# Fitting a nanobody to an ABM domain

How can a binder grip a surface where oily and charged groups sit side by side? Covering aromatic rings releases water favorably, but burying a charge is costly unless a partner replaces the water it loses. This problem arose where helices meet strands in an ABM domain-containing protein from a Vulcanimicrobiota bacterium.

Target sequence: MVEVFYRYRVHPQQAAAFEHAFGPNGPFAKLFNTHPGYRRTRLFRHRGEEDVYLSIDVWESKSDWDAFRAAHAERYAQLDRELHLLYLEEYLLGFFEGDEEYHVSFEASV

Starting nanobody: QVQLVESGGGLVQAGGSLRLSCAASRRFDSRIAVAWFRQAPGKEREFVAKIPGGGIFTTYGDSVKGRFTISRDNAEYLVYLQMDSLKPEDTAVYYCAAGYGRSASEYEKAYAYWGQGTQVTVSS

Residues are numbered sequentially along each chain, without an antibody numbering scheme. All structures were predicted, and all outcomes came from comparing those models, not from measurement. Every swap was made in the binder, and each trial was compared with the best design so far, called the reference.

At the start, the binder's CDR3 loop reached across the target's helices and strands, while CDR1 and CDR2 lay mainly along a strand.

## Trial 1

In CDR3, Tyr100 to Gly, Ser103 to Ala and Tyr107 to Asn together ranked far lower. Tyr100 had rested against target Asp80, Arg81 and His84, Ser103 had hydrogen-bonded to Asp80, and Tyr107 had covered Arg69, Ala70 and Ala73. The variant could not be placed reliably, perhaps because two rings and the serine hydroxyl vanished at once.

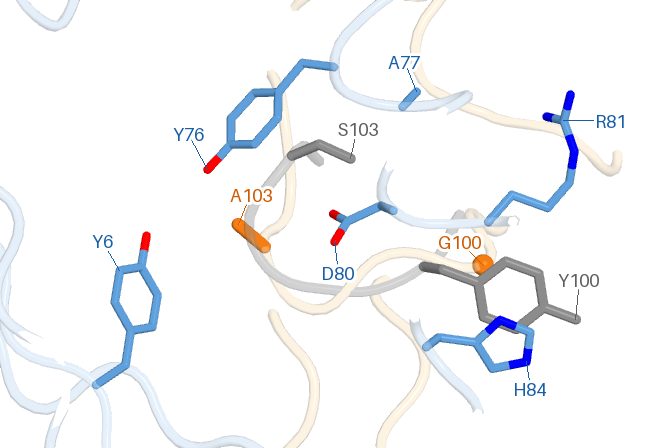
Ser103 to Ala and Tyr100 to Gly, overlaid on the reference pose near target Tyr76, Asp80, Arg81 and His84, with old side chains gray, new ones orange and target residues blue. Each close-up shows one of several predicted models, with close polar atoms joined by dashes; a bond that most other predictions lack is treated as absent in the text.

## Trial 2

The calculation disfavored Ala104 to Gln in CDR3. Alanine had grazed target Arg69, and glutamine merely brushed Asp80 as well. The longer polar side chain may have been partly shielded from water without gaining a hydrogen bond.

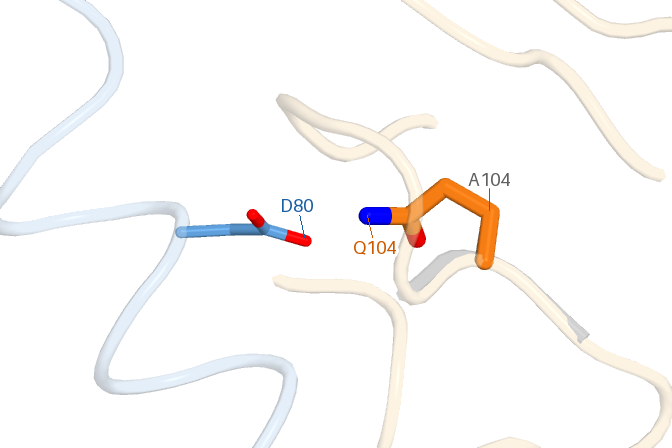
Ala104 to Gln beside target Asp80.

## Trial 3

Gly55 to Arg in CDR2, with Arg102 to Val and Lys109 to His in CDR3, was strongly disfavored. No dependable pose emerged. Arg102 had reached among target Tyr6, Phe22, Phe28 and Tyr76, hydrogen-bonding to Tyr8 and forming a salt bridge with Asp57. Valine has neither that reach nor that charge, making it the likeliest cause. However, Lys109 had touched target Glu74, and Gly55 had lain near Tyr91 and Leu92, so those swaps may also have mattered.

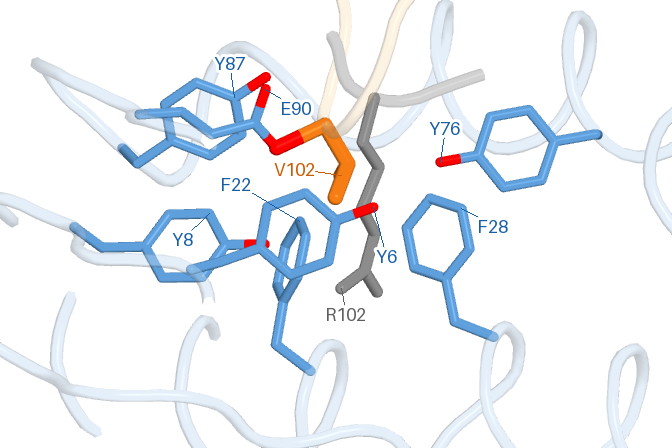
Arg102 to Val among target Tyr6, Tyr8, Phe22, Phe28, Tyr76 and Glu90.

## Trial 4

Combining Gly55 to Arg, Tyr100 to Gly and Ala112 to Leu gave a far lower ranking. The variant's position was uncertain. It lacked the ring that had covered target Asp80, Arg81 and His84, and CDR3 residue 112, previously just within reach of Arg81, became bulkier. Either change, or the arginine, could have disturbed the fit.

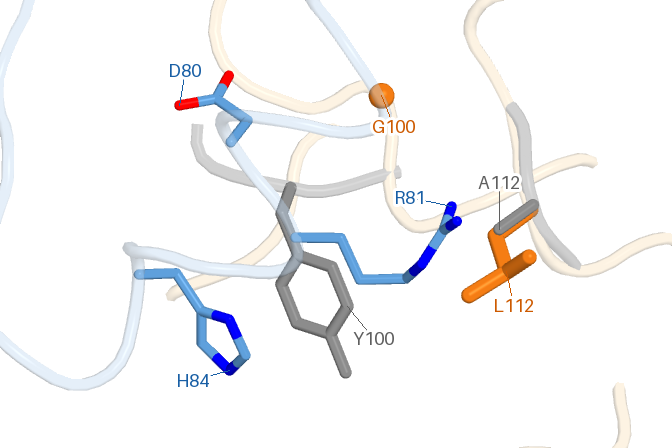
Tyr100 to Gly and Ala112 to Leu, overlaid on the reference pose by target Asp80, Arg81 and His84.

## Trial 5

The calculation strongly disfavored Tyr100 to Val, Arg102 to Asp and Glu106 to Leu. It found no convincing arrangement. Aspartate put a negative charge where arginine had paired with target Asp57, inviting repulsion. Leucine could not keep the salt bridge from CDR3 residue 106 to target Arg69, and valine offered less surface than the ring it replaced.

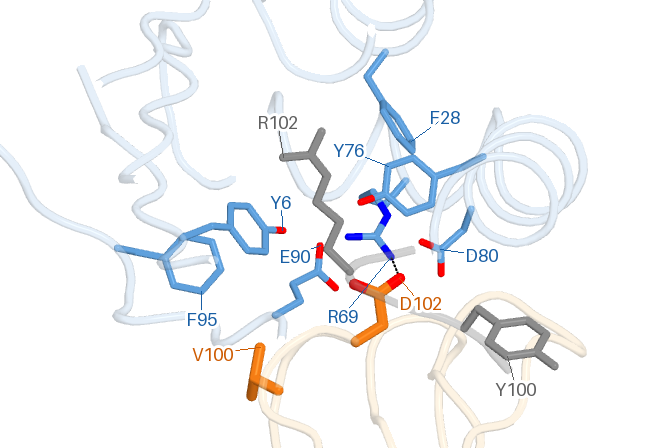
Arg102 to Asp and Tyr100 to Val, with target Tyr6, Phe28, Tyr76, Asp80 and Glu90.

## Trial 6

Gly53 to Asn in CDR2, with Tyr100 to Phe and Gly101 to Leu in CDR3, ranked higher and became the reference. Phe100 kept tyrosine's contacts, suggesting that the hydroxyl was dispensable. Leu101 settled against target Glu90 and Tyr91, where glycine had offered almost no surface, while Asn53 made no lasting contact.

Binder Arg102 traded a backbone hydrogen bond to target Glu90 for one to Tyr76 and gained a salt bridge with Glu90. Binder Arg31 lost contact with target Leu88. The added leucine surface plausibly helped, though no swap was tested alone.

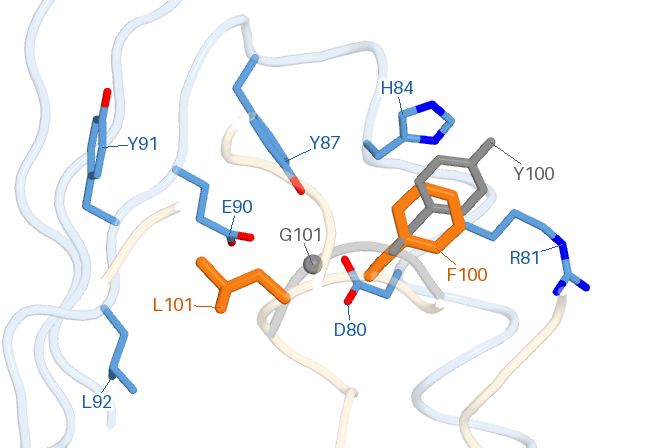
Tyr100 to Phe and Gly101 to Leu against target Asp80, Arg81, His84, Glu90 and Tyr91.

## Trial 7

With Gly54 to Ser, Arg102 to Thr and Ser105 to Pro, the design ranked far lower. It had no trustworthy pose. Residues 54 and 105 had made little or no target contact, whereas Arg102 had paired with both Asp57 and Glu90. Short, neutral threonine could not do that, although proline may also have distorted CDR3.

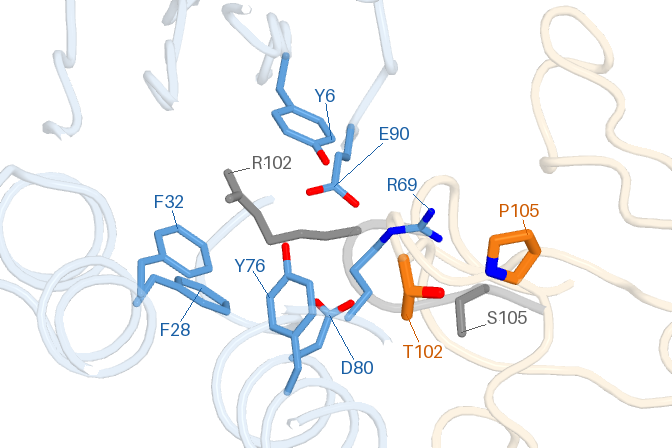
Arg102 to Thr and Ser105 to Pro, overlaid on the reference pose near target Tyr6, Arg69, Tyr76 and Glu90.

## Trial 8

Glu106 to Asp left the ranking essentially unchanged and was not kept. In this reference, glutamate only skimmed target Arg69, so there was apparently little to lose when the shorter acid fell out of contact.

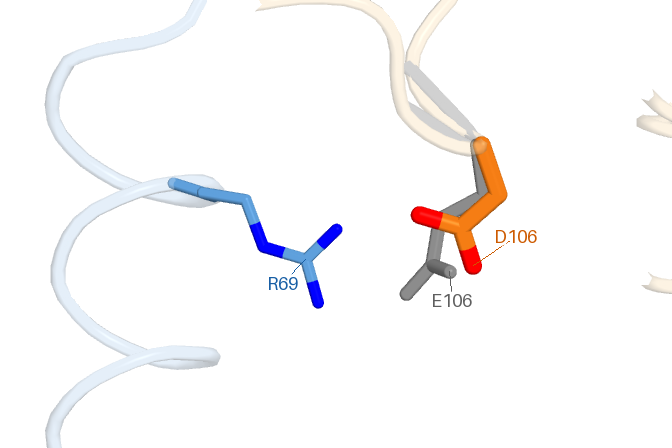
Glu106 to Asp near target Arg69.

## Trial 9

Three CDR2 swaps, Pro52 to Asp, Gly54 to Asn and Ile56 to Arg, were favored and carried forward. Only Asn54 gained a steady contact, lying against target Tyr91, while binder Ser30 lost that ring and its hydrogen bond to the Glu90 backbone.

Binder Arg31 gained a hydrogen bond to the target's His84 backbone, and binder Lys50 no longer sat close to the like-charged target Arg69. The benefit may therefore have come partly from a small shift in the fit.

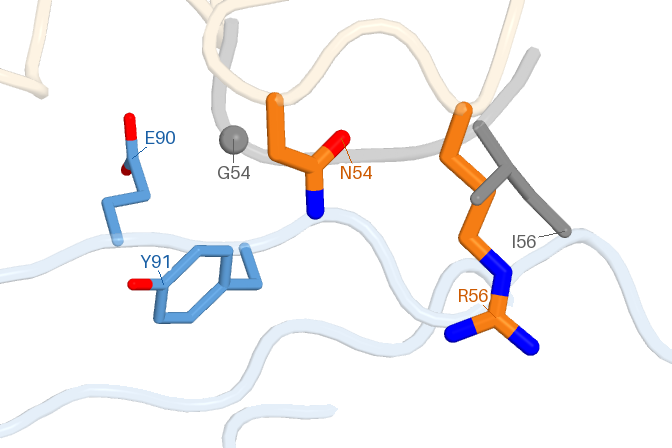
Gly54 to Asn and Ile56 to Arg, with target Glu90 and Tyr91.

## Trial 10

Val34 to Met in CDR1, with Ser103 to Ala and Glu106 to Asp, ranked lower. Residue 34 stayed off the interface. Ala103 still fitted against target Tyr76, Ala77 and Asp80 but lost the side-chain hydrogen bond to Asp80. Asp106 lost the Arg69 salt bridge, which was present in this reference, and binder Lys50 again approached Arg69.

Binder Arg102 also lost its backbone bond to target Tyr76. These polar losses seemed to outweigh new packing by binder Leu101 and Arg102.

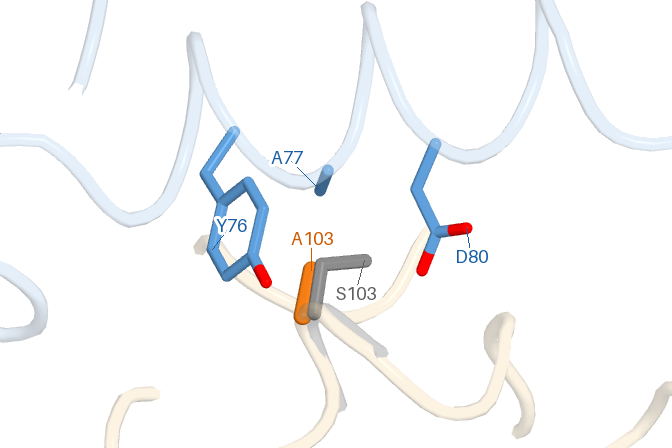
Ser103 to Ala beside target Tyr76, Ala77 and Asp80.

## Trial 11

The calculation disfavored Ser30 to Asn, Phe100 to Tyr and Leu101 to Pro. Residue 30 remained peripheral, and Tyr100 matched phenylalanine's contacts. Proline, however, gave up leucine's packing on target Glu90 and Tyr91, and binder Arg31 lost its bond to the His84 backbone. This supported a role for leucine without proving it.

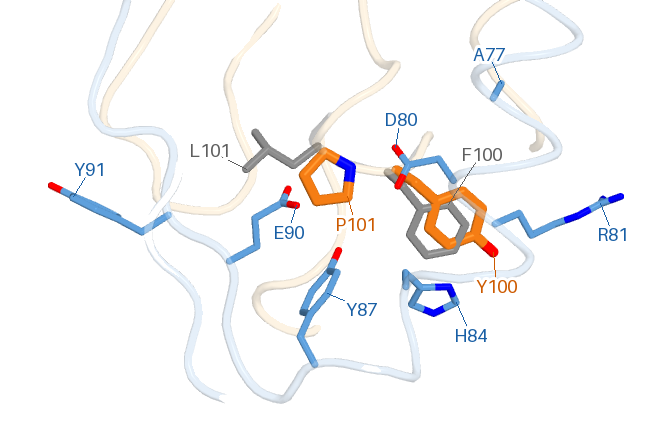
Phe100 to Tyr and Leu101 to Pro near target Asp80, His84, Glu90 and Tyr91.

## Trial 12

Arg31 to Lys in CDR1, with Tyr107 to Phe and Ala110 to Leu in CDR3, ranked far lower. Lysine preserved the hydrogen bonds to the backbone of target His84 and Tyr87 and added contact with Leu88. Leu110 pressed on target Ala73, while Phe107 retained Ala70 but lost Arg69 and Ala73.

The salt bridge from binder Glu106 to target Arg69 disappeared, and binder Lys50 approached that arginine. Leucine may have displaced the ring, or the hydroxyl may have mattered, but the contacts only partly explained so large a drop.

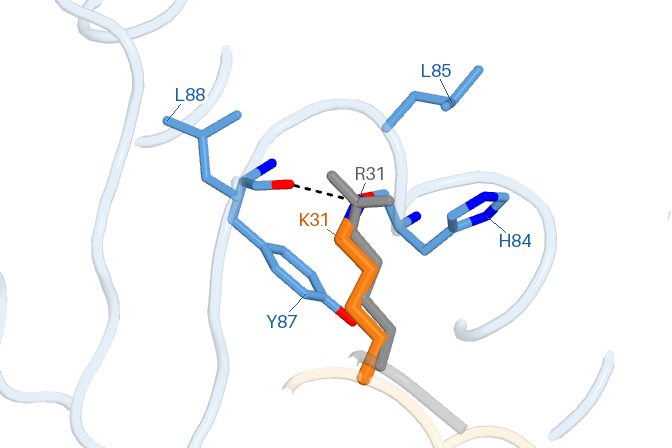
Arg31 to Lys beside target His84, Leu85, Tyr87 and Leu88.

## Trial 13

Ala110 to Ser ranked about level with the reference, which was retained. Both small side chains lay at the fringe of target Ala73 and Ala77. Binder Arg102 gained a backbone hydrogen bond to target Glu90 while binder Arg31 lost its bond to Tyr87, changes that may have offset each other.

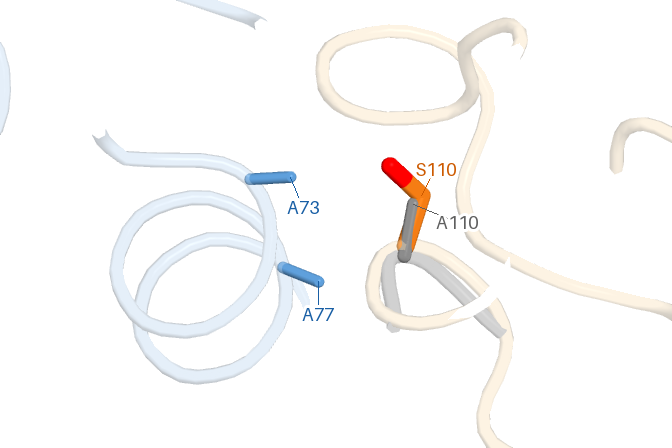
Ala110 to Ser near target Ala73 and Ala77.

## Trial 14

Together, Arg31 to Tyr, Phe100 to His and Leu101 to Phe were strongly disfavored. No reliable complex formed in the model. Tyrosine probably could not reproduce arginine's bonds to the backbone of target His84 and Tyr87. Histidine made the ring at 100 more polar, and phenylalanine may have been too bulky beside target Glu90 and Tyr91.

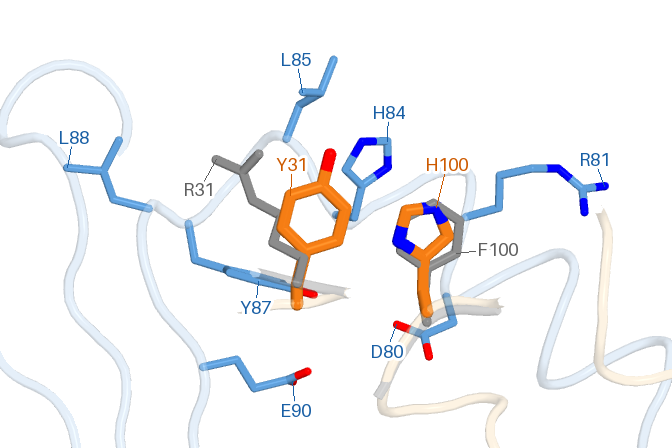
Arg31 to Tyr and Phe100 to His, overlaid on the reference pose near target Asp80, His84 and Tyr87.

## Trial 15

Arg102 to Tyr, Ser103 to Ile and Lys109 to Thr sent the ranking far lower. The pose was again unresolved. Tyrosine might suit the pocket's aromatic lining but could not form salt bridges with target Asp57 and Glu90. Isoleucine removed the hydroxyl that had bonded to Asp80, and threonine shortened the side chain facing Glu74.

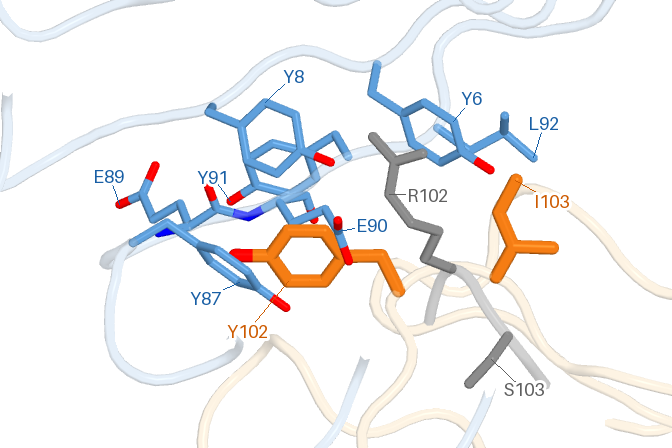
Arg102 to Tyr and Ser103 to Ile, overlaid on the reference pose with target Tyr6, Tyr8 and Glu90.

## Trial 16

Asp29 to Phe in CDR1 ranked higher and was kept. Neither side chain held a steady target contact, so the effect was probably indirect, perhaps a reshaping of the loop. The binder's neighboring Phe28 gained contact with target His84 as binder Arg31 stopped packing there. Binder Leu101 also reached target Leu92, and binder Arg102 reached Phe22.

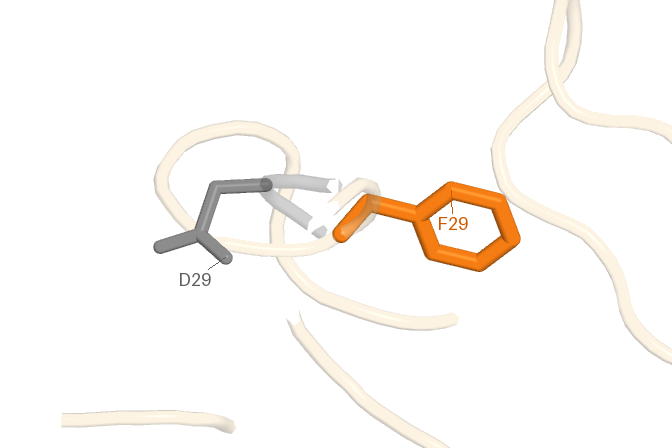
Asp29 to Phe, with no target residue close enough to be drawn.

## What this target asks of a binder

The best design combined the swaps from trials 6, 9 and 16. It ranked far higher than the start and had a confidently predicted interface.

Final nanobody: QVQLVESGGGLVQAGGSLRLSCAASRRFFSRIAVAWFRQAPGKEREFVAKIDNNGRFTTYGDSVKGRFTISRDNAEYLVYLQMDSLKPEDTAVYYCAAGFLRSASEYEKAYAYWGQGTQVTVSS

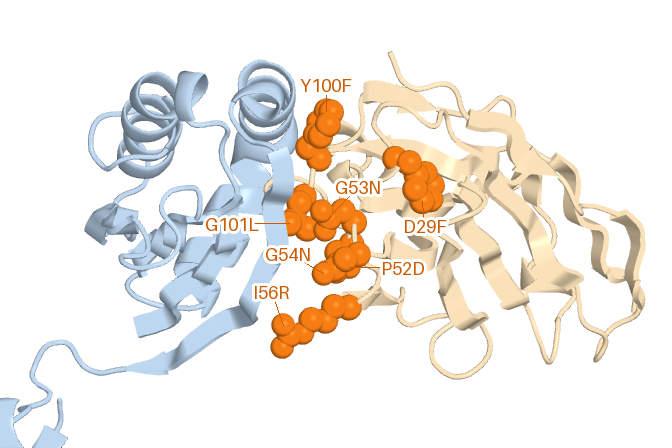
The final complex, with the target pale blue, the binder pale orange and side chains that differ from the start as orange spheres.

The predictions favored arginine at binder position 102, long enough to pass the target's aromatic rings and positively charged to meet Asp57 and Glu90. Every variant replacing it ranked far lower, although each carried other swaps.

Around that anchor, the favored designs had an aromatic ring at 100 over target Asp80, Arg81 and His84, leucine at 101 against Glu90 through Leu92, and serine at 103 bonding to Asp80. Binder Glu106 and Tyr107 met target Arg69, and binder Lys109 touched Glu74. In CDR1, Arg31 donated hydrogen bonds to the target backbone, Phe28 covered target His84 and Leu85, and phenylalanine at 29 helped without steady contact. In CDR2, Asn53, Asn54 and Phe57 lined the target strand from Glu90 to Leu93.

The predictions argued against glutamine at 104 and, less directly, against removing the rings at 100 and 107, losing the polar partners of target Asp80 and Arg69, or bringing binder Lys50 close to Arg69.